Researcher: How does a nanobody grip a site that sets hydrophobic strands beside a helix bearing both acidic and basic side chains? The target is an SseB protein N-terminal domain-containing protein from Microbacteriaceae.

Target: MWSTSPSEPSEPSQPSGGTIVPPVLYLPVIDMPDDQGRMFAVRPLTNGRTGLLAYTALDRLAACCGEQQPWVMLPTPELGRVKQAQAFDVVAFDLPVPTSQRSGGRIA

Starting nanobody: QVQLQESGGGLVQPGGSLRLSCAASGFTISNYITYWVRQAPGEGREWVSVITDDGGKTYYADSVKGRFTIARDNVKNTLYLLMDSLKSDDTAVYYCAAEILFIGSPNGFSHWGQGTQVTVSS

Modeller: It has to cover nonpolar surface while satisfying the polar groups it shields from water. All structures and binding effects here are computed, not measured. Numbering is sequential along each chain, with no antibody scheme. Each trial makes substitutions in the baseline, the best binder so far.

Researcher: What happens with Y59N+G104F, in CDR2 and CDR3?

Modeller: The predicted effect is strongly negative. Binder Y59 lies against target P75, P77 and E78 and hydrogen bonds to E78, while G104 grazes target Q36, R38 and M39. The variant cannot be placed reliably, so either the lost ring or the added bulk could be responsible.

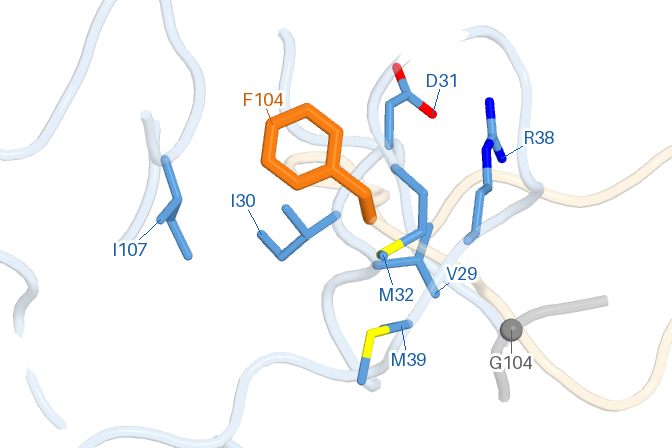
G104F overlaid on the earlier pose, old side chain gray and new orange, with target residues including V29, R38 and M39 in blue. In every panel, a dashed line is a polar contact in that particular model; the discussion ignores those that don't recur across predictions.

Researcher: And I103P+F109G, both in CDR3?

Modeller: The predicted effect is neutral, so the baseline stays. Proline keeps isoleucine's contact with target M39 and exchanges Q86 for F40 and A85. Glycine gives up most of F109's contact with target R38, but binder G104 gains a backbone-to-backbone hydrogen bond there. Gains and losses may cancel.

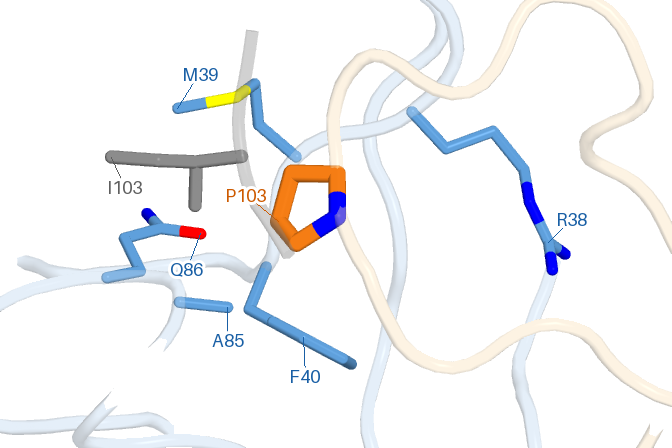
I103P beside target M39, F40, A85 and Q86.

Researcher: What about Y59K+S105T?

Modeller: It has a strongly negative predicted effect, with no dependable binding pose. S105 in CDR3 only skims target Q36, G37 and R38, making the tyrosine the likelier loss. Lysine could in principle pair with target E78, but offers the neighbouring prolines no flat face.

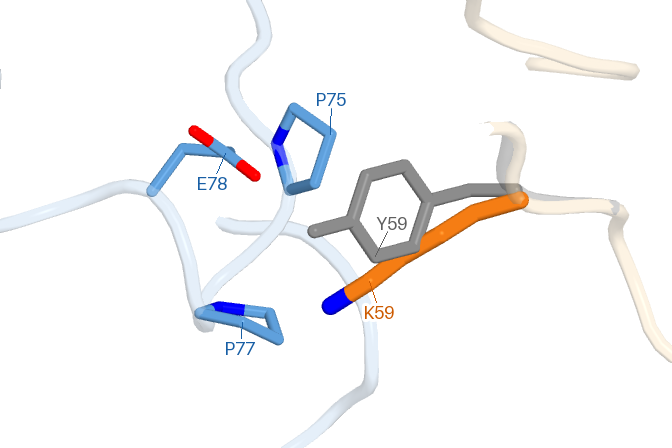
Y59K overlaid on the earlier pose, with target P75, P77 and E78.

Researcher: How does Y59R+F109N fare?

Modeller: Strongly negative is again the prediction. The substitutions remove rings that rest on the target's P75, P77 and E78 patch and on its R38. The new pose is too uncertain to say what replaces them.

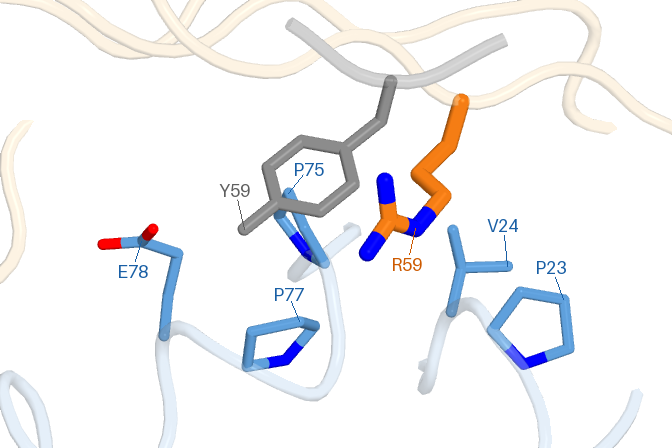
Y59R with target P23, V24, P75, P77 and E78.

Researcher: What does D54E+S105F do?

Modeller: Its predicted effect is neutral, and neither substitution is kept. In CDR2, either acid at 54 just brushes target R81, and F105 only skims target G37 and R38. Both positions seem too peripheral for these larger side chains to add much.

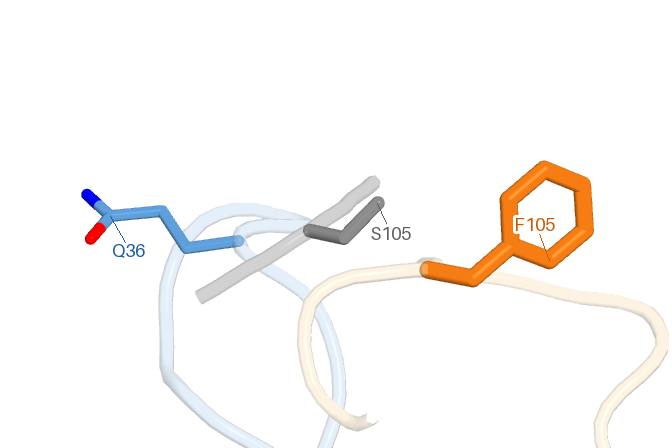
S105F near target Q36.

Researcher: And D53Q+G104L?

Modeller: The predicted effect is large and negative. Binder D53 forms a salt bridge with target R81, which neutral glutamine cannot do. Leucine at 104 might also crowd the target or restrict a loop that needs glycine. Without a trustworthy pose, both explanations remain open.

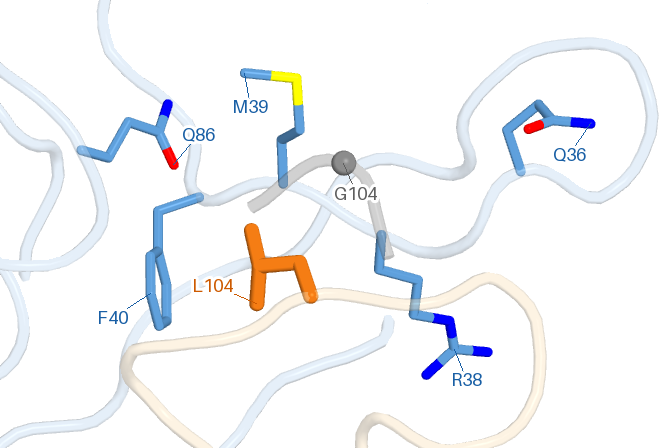
G104L overlaid on the earlier pose, with target Q36, R38, M39, F40 and Q86.

Researcher: What comes of T52Y+Y59D, both in CDR2?

Modeller: A strongly negative predicted effect, and no reliable pose. Both original residues lean on target E78. Aspartate could repel that glutamate as well as removing the ring, and tyrosine may be too large for threonine's space.

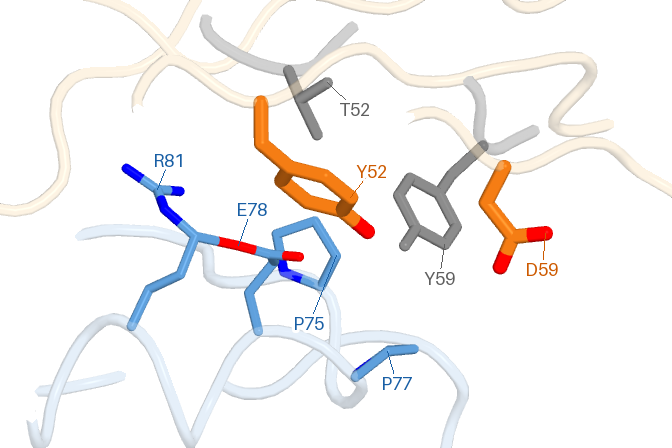
T52Y+Y59D with target P75, P77, E78 and R81.

Researcher: How about E99Y+N107Q, in CDR3?

Modeller: The predicted effect is strongly positive, and this becomes the baseline. Binder E99 rests on target V72; tyrosine keeps that contact, extends over M73 and hydrogen bonds to its backbone. Binder L101 loses its contact with target L74. An aromatic ring plausibly suits this hydrophobic strand better than a carboxylate, which is costly to take out of water. Neither residue at 107 steadily contacts the target, so Y99 is the likelier contributor, though it is not tested alone.

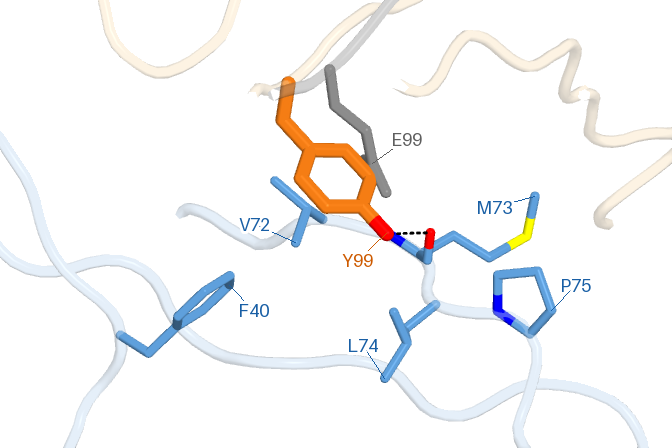
E99Y with target F40, V72, M73, L74 and P75.

Researcher: From there, what does Y59M+Y99V give?

Modeller: The predicted effect is strongly negative. Methionine reaches target P23, P75 and P77 but loses E78, and binder K57 loses its salt bridge to that glutamate. Valine retains only target V72. New contacts, including a hydrogen bond from binder Y35 to the target M73 backbone, apparently fail to compensate.

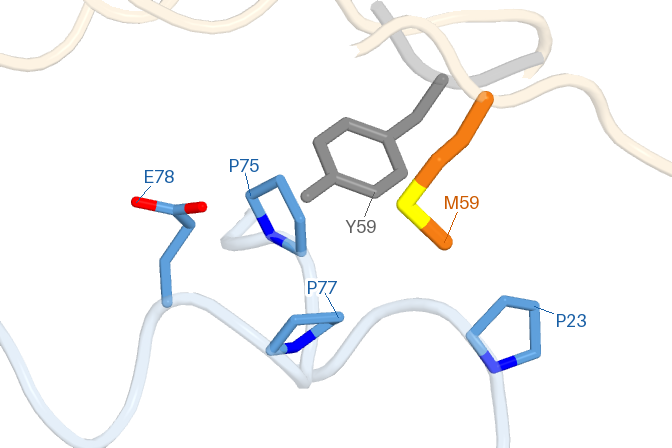
Y59M with target P23, P75, P77 and E78.

Researcher: And Y35M+K57H, in CDR1 and CDR2?

Modeller: This trial's predicted effect is strongly negative too. Methionine still meets target M73, as Y35 does, but the shorter, mostly neutral histidine reduces the salt bridge with target E78 to a glancing touch. Binder framework residue R45 also leaves target W71. The lost charge pair is a plausible cause, though the ring may matter too.

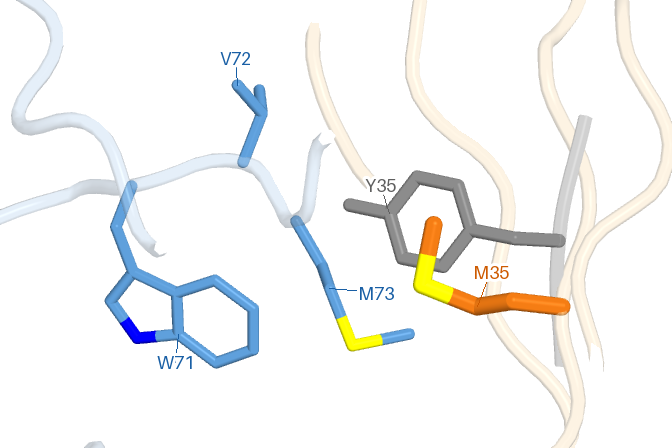
Y35M beside target W71, V72 and M73.

Researcher: What about K57R+F109G?

Modeller: The predicted effect is neutral, leaving the baseline unchanged. Arginine keeps the salt bridge and lies along target E78, though near the like charge of target R81. Binder F102 gains contact with target A85. Glycine, however, gives up F109's coverage of target V29, R38 and F40, which may offset those gains.

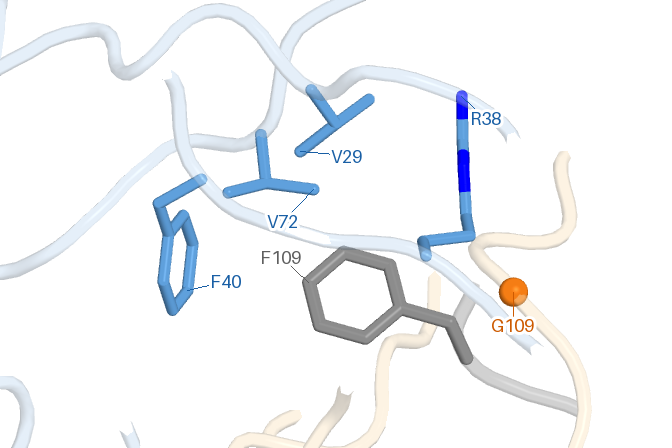
F109G with target V29, R38, F40 and V72.

Researcher: How does I33L+Y99Q turn out?

Modeller: Strongly negative in predicted effect. In CDR1, residue 33 trades a faint contact with target R81 for one with P75. Glutamine keeps the target V72 contact and the hydrogen bond to M73's backbone, but no longer nestles against M73, and binder R45 leaves target W71. That suggests the hydrogen bond alone cannot stand in for tyrosine.

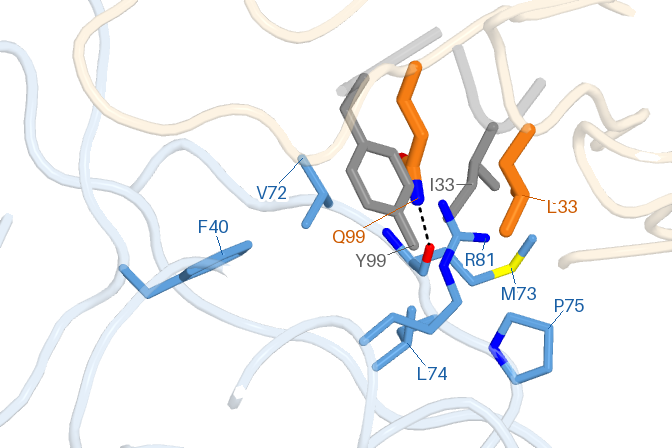
I33L+Y99Q with target residues including V72, M73, P75 and R81.

Researcher: And Y59A+Y99V?

Modeller: Here the predicted effect is negative. Alanine makes no lasting contact, valine loses target M73, and binder K57's salt bridge disappears. Binder I33 gains target P75 and E78, and Y35 bonds to the target M73 backbone. These may soften the loss, but the contacts do not clearly explain why alanine fares less badly than methionine.

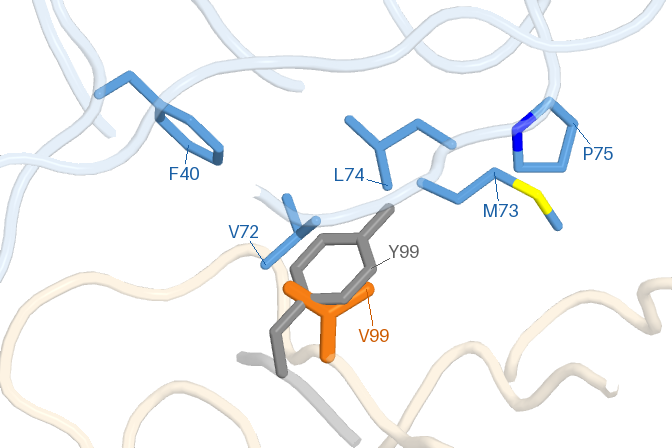
Y99V with target F40, V72, M73, L74 and P75.

Researcher: What follows from Y99Q+F109G?

Modeller: A large negative predicted effect. Glutamine again keeps the backbone hydrogen bond without covering target M73, glycine leaves only a trace of contact with target R38, and the pose shifts. Removing both rings may leave CDR3 too little hold on the strands.

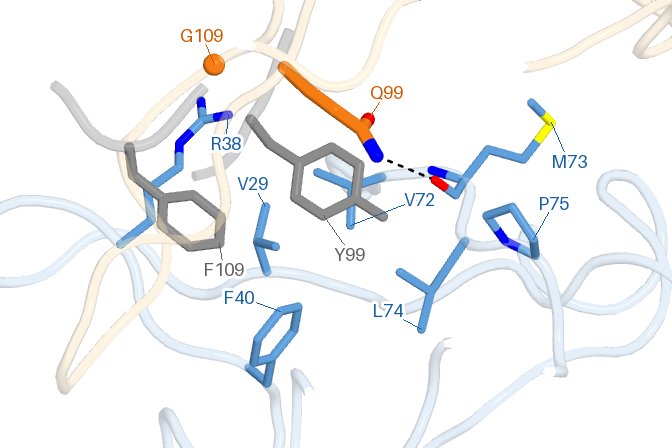
Y99Q+F109G with target residues including V29, R38, F40, V72 and M73.

Researcher: What about K57R+F102L?

Modeller: The predicted effect is positive, and both substitutions enter the baseline. Arginine again adds close contact with target E78 to the salt bridge, despite target R81 nearby. In CDR3, L102 grazes target A85 where F102 has no steady partner, and binder framework residue V37 gains target M73. Arginine's broad charged group may fit better than lysine's tip, but neither substitution is isolated.

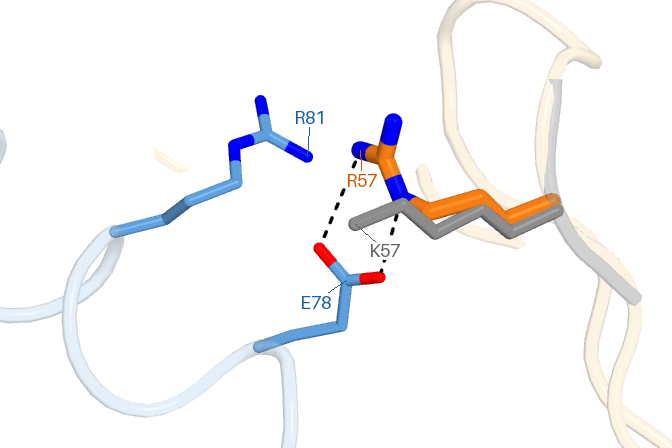
K57R beside target E78 and R81.

Researcher: And R57E+F109G?

Modeller: The predicted effect is strongly negative. Glutamate replaces the salt bridge with a like charge near target E78, and glycine again uncovers target V29, F40 and most of R38. Binder Y59 loses its packing against target E78, as V37 does against target M73. Since F109G also appears in neutral trials, charge reversal is the likelier cause.

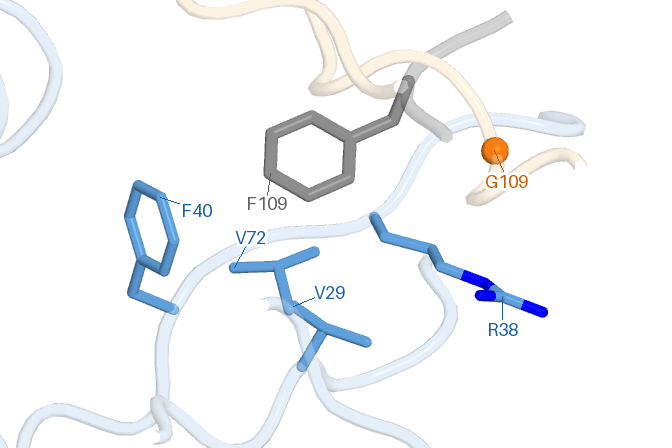
F109G with target V29, R38, F40 and V72.

Researcher: How does S105L+S110A, in CDR3, compare?

Modeller: Its predicted effect is negative. Leucine brushes target M39 where serine now has no stable contact, and either residue at 110 only skims target R38 and V72. These small differences do not explain the decline.

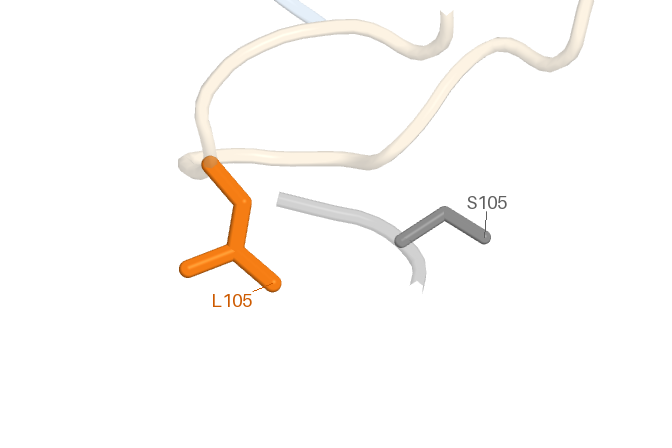
S105L, with the old binder overlaid on the new pose and no target residue close enough to draw.

Researcher: And I33L+S105L?

Modeller: Also negative in predicted effect. Residue 33 swaps a light touch on target R81 for light touches on M73 and P75. L105 finds no steady partner, and binder I103 loses target M39. Leucine at 105 may disturb the loop, though phenylalanine there is tolerated in an earlier baseline.

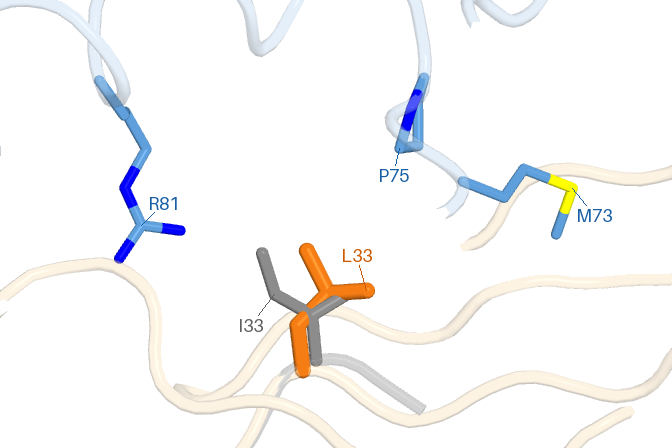
I33L with target M73, P75 and R81.

Researcher: What does I100P+P106D do?

Modeller: The predicted effect is negative. Neither CDR3 position holds the target before or after, and binder F109 even gains target V72, so the contacts offer no explanation. Adding one proline and removing another may change the loop's preferred shape.

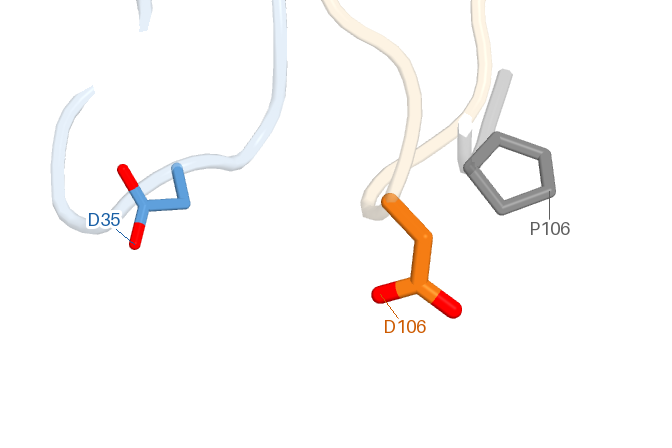
P106D near target D35.

Researcher: Which design is best overall?

Modeller: The one carrying K57R+E99Y+F102L+N107Q. Its predicted effect relative to the start is strongly positive, and its interface is modelled with confidence.

Final nanobody: QVQLQESGGGLVQPGGSLRLSCAASGFTISNYITYWVRQAPGEGREWVSVITDDGGRTYYADSVKGRFTIARDNVKNTLYLLMDSLKSDDTAVYYCAAYILLIGSPQGFSHWGQGTQVTVSS

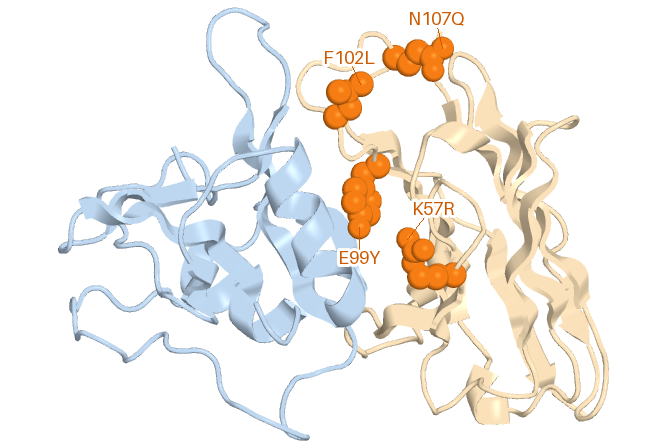
The final complex, with the target pale blue, the binder pale orange and side chains that differ from the start as orange spheres.

Researcher: So what does this target want from a binder?

Modeller: The predictions favor aromatic and nonpolar cover for its strands, notably tyrosine at binder 99, which both lies on target V72 and M73 and bonds to the M73 backbone. Binder Y35, V37 and W47 also surround target M73, while R45 and W112 meet target W71. Binder L101, I103 and F109 cover the target's V29, R38, M39 and F40 patch, though F109 is dispensable in some pairings.

At the helix, they favor tyrosine at binder 59 against target P75, P77 and E78, a positive side chain at 57 for target E78, and retention of binder D53 opposite target R81. They disfavor variants that replace Y59 or Y99, remove those charge pairs, put bulk at 52 or 104, or move CDR3's proline. Because substitutions come in pairs, these preferences are inferences, best supported at binder positions 57, 59 and 99.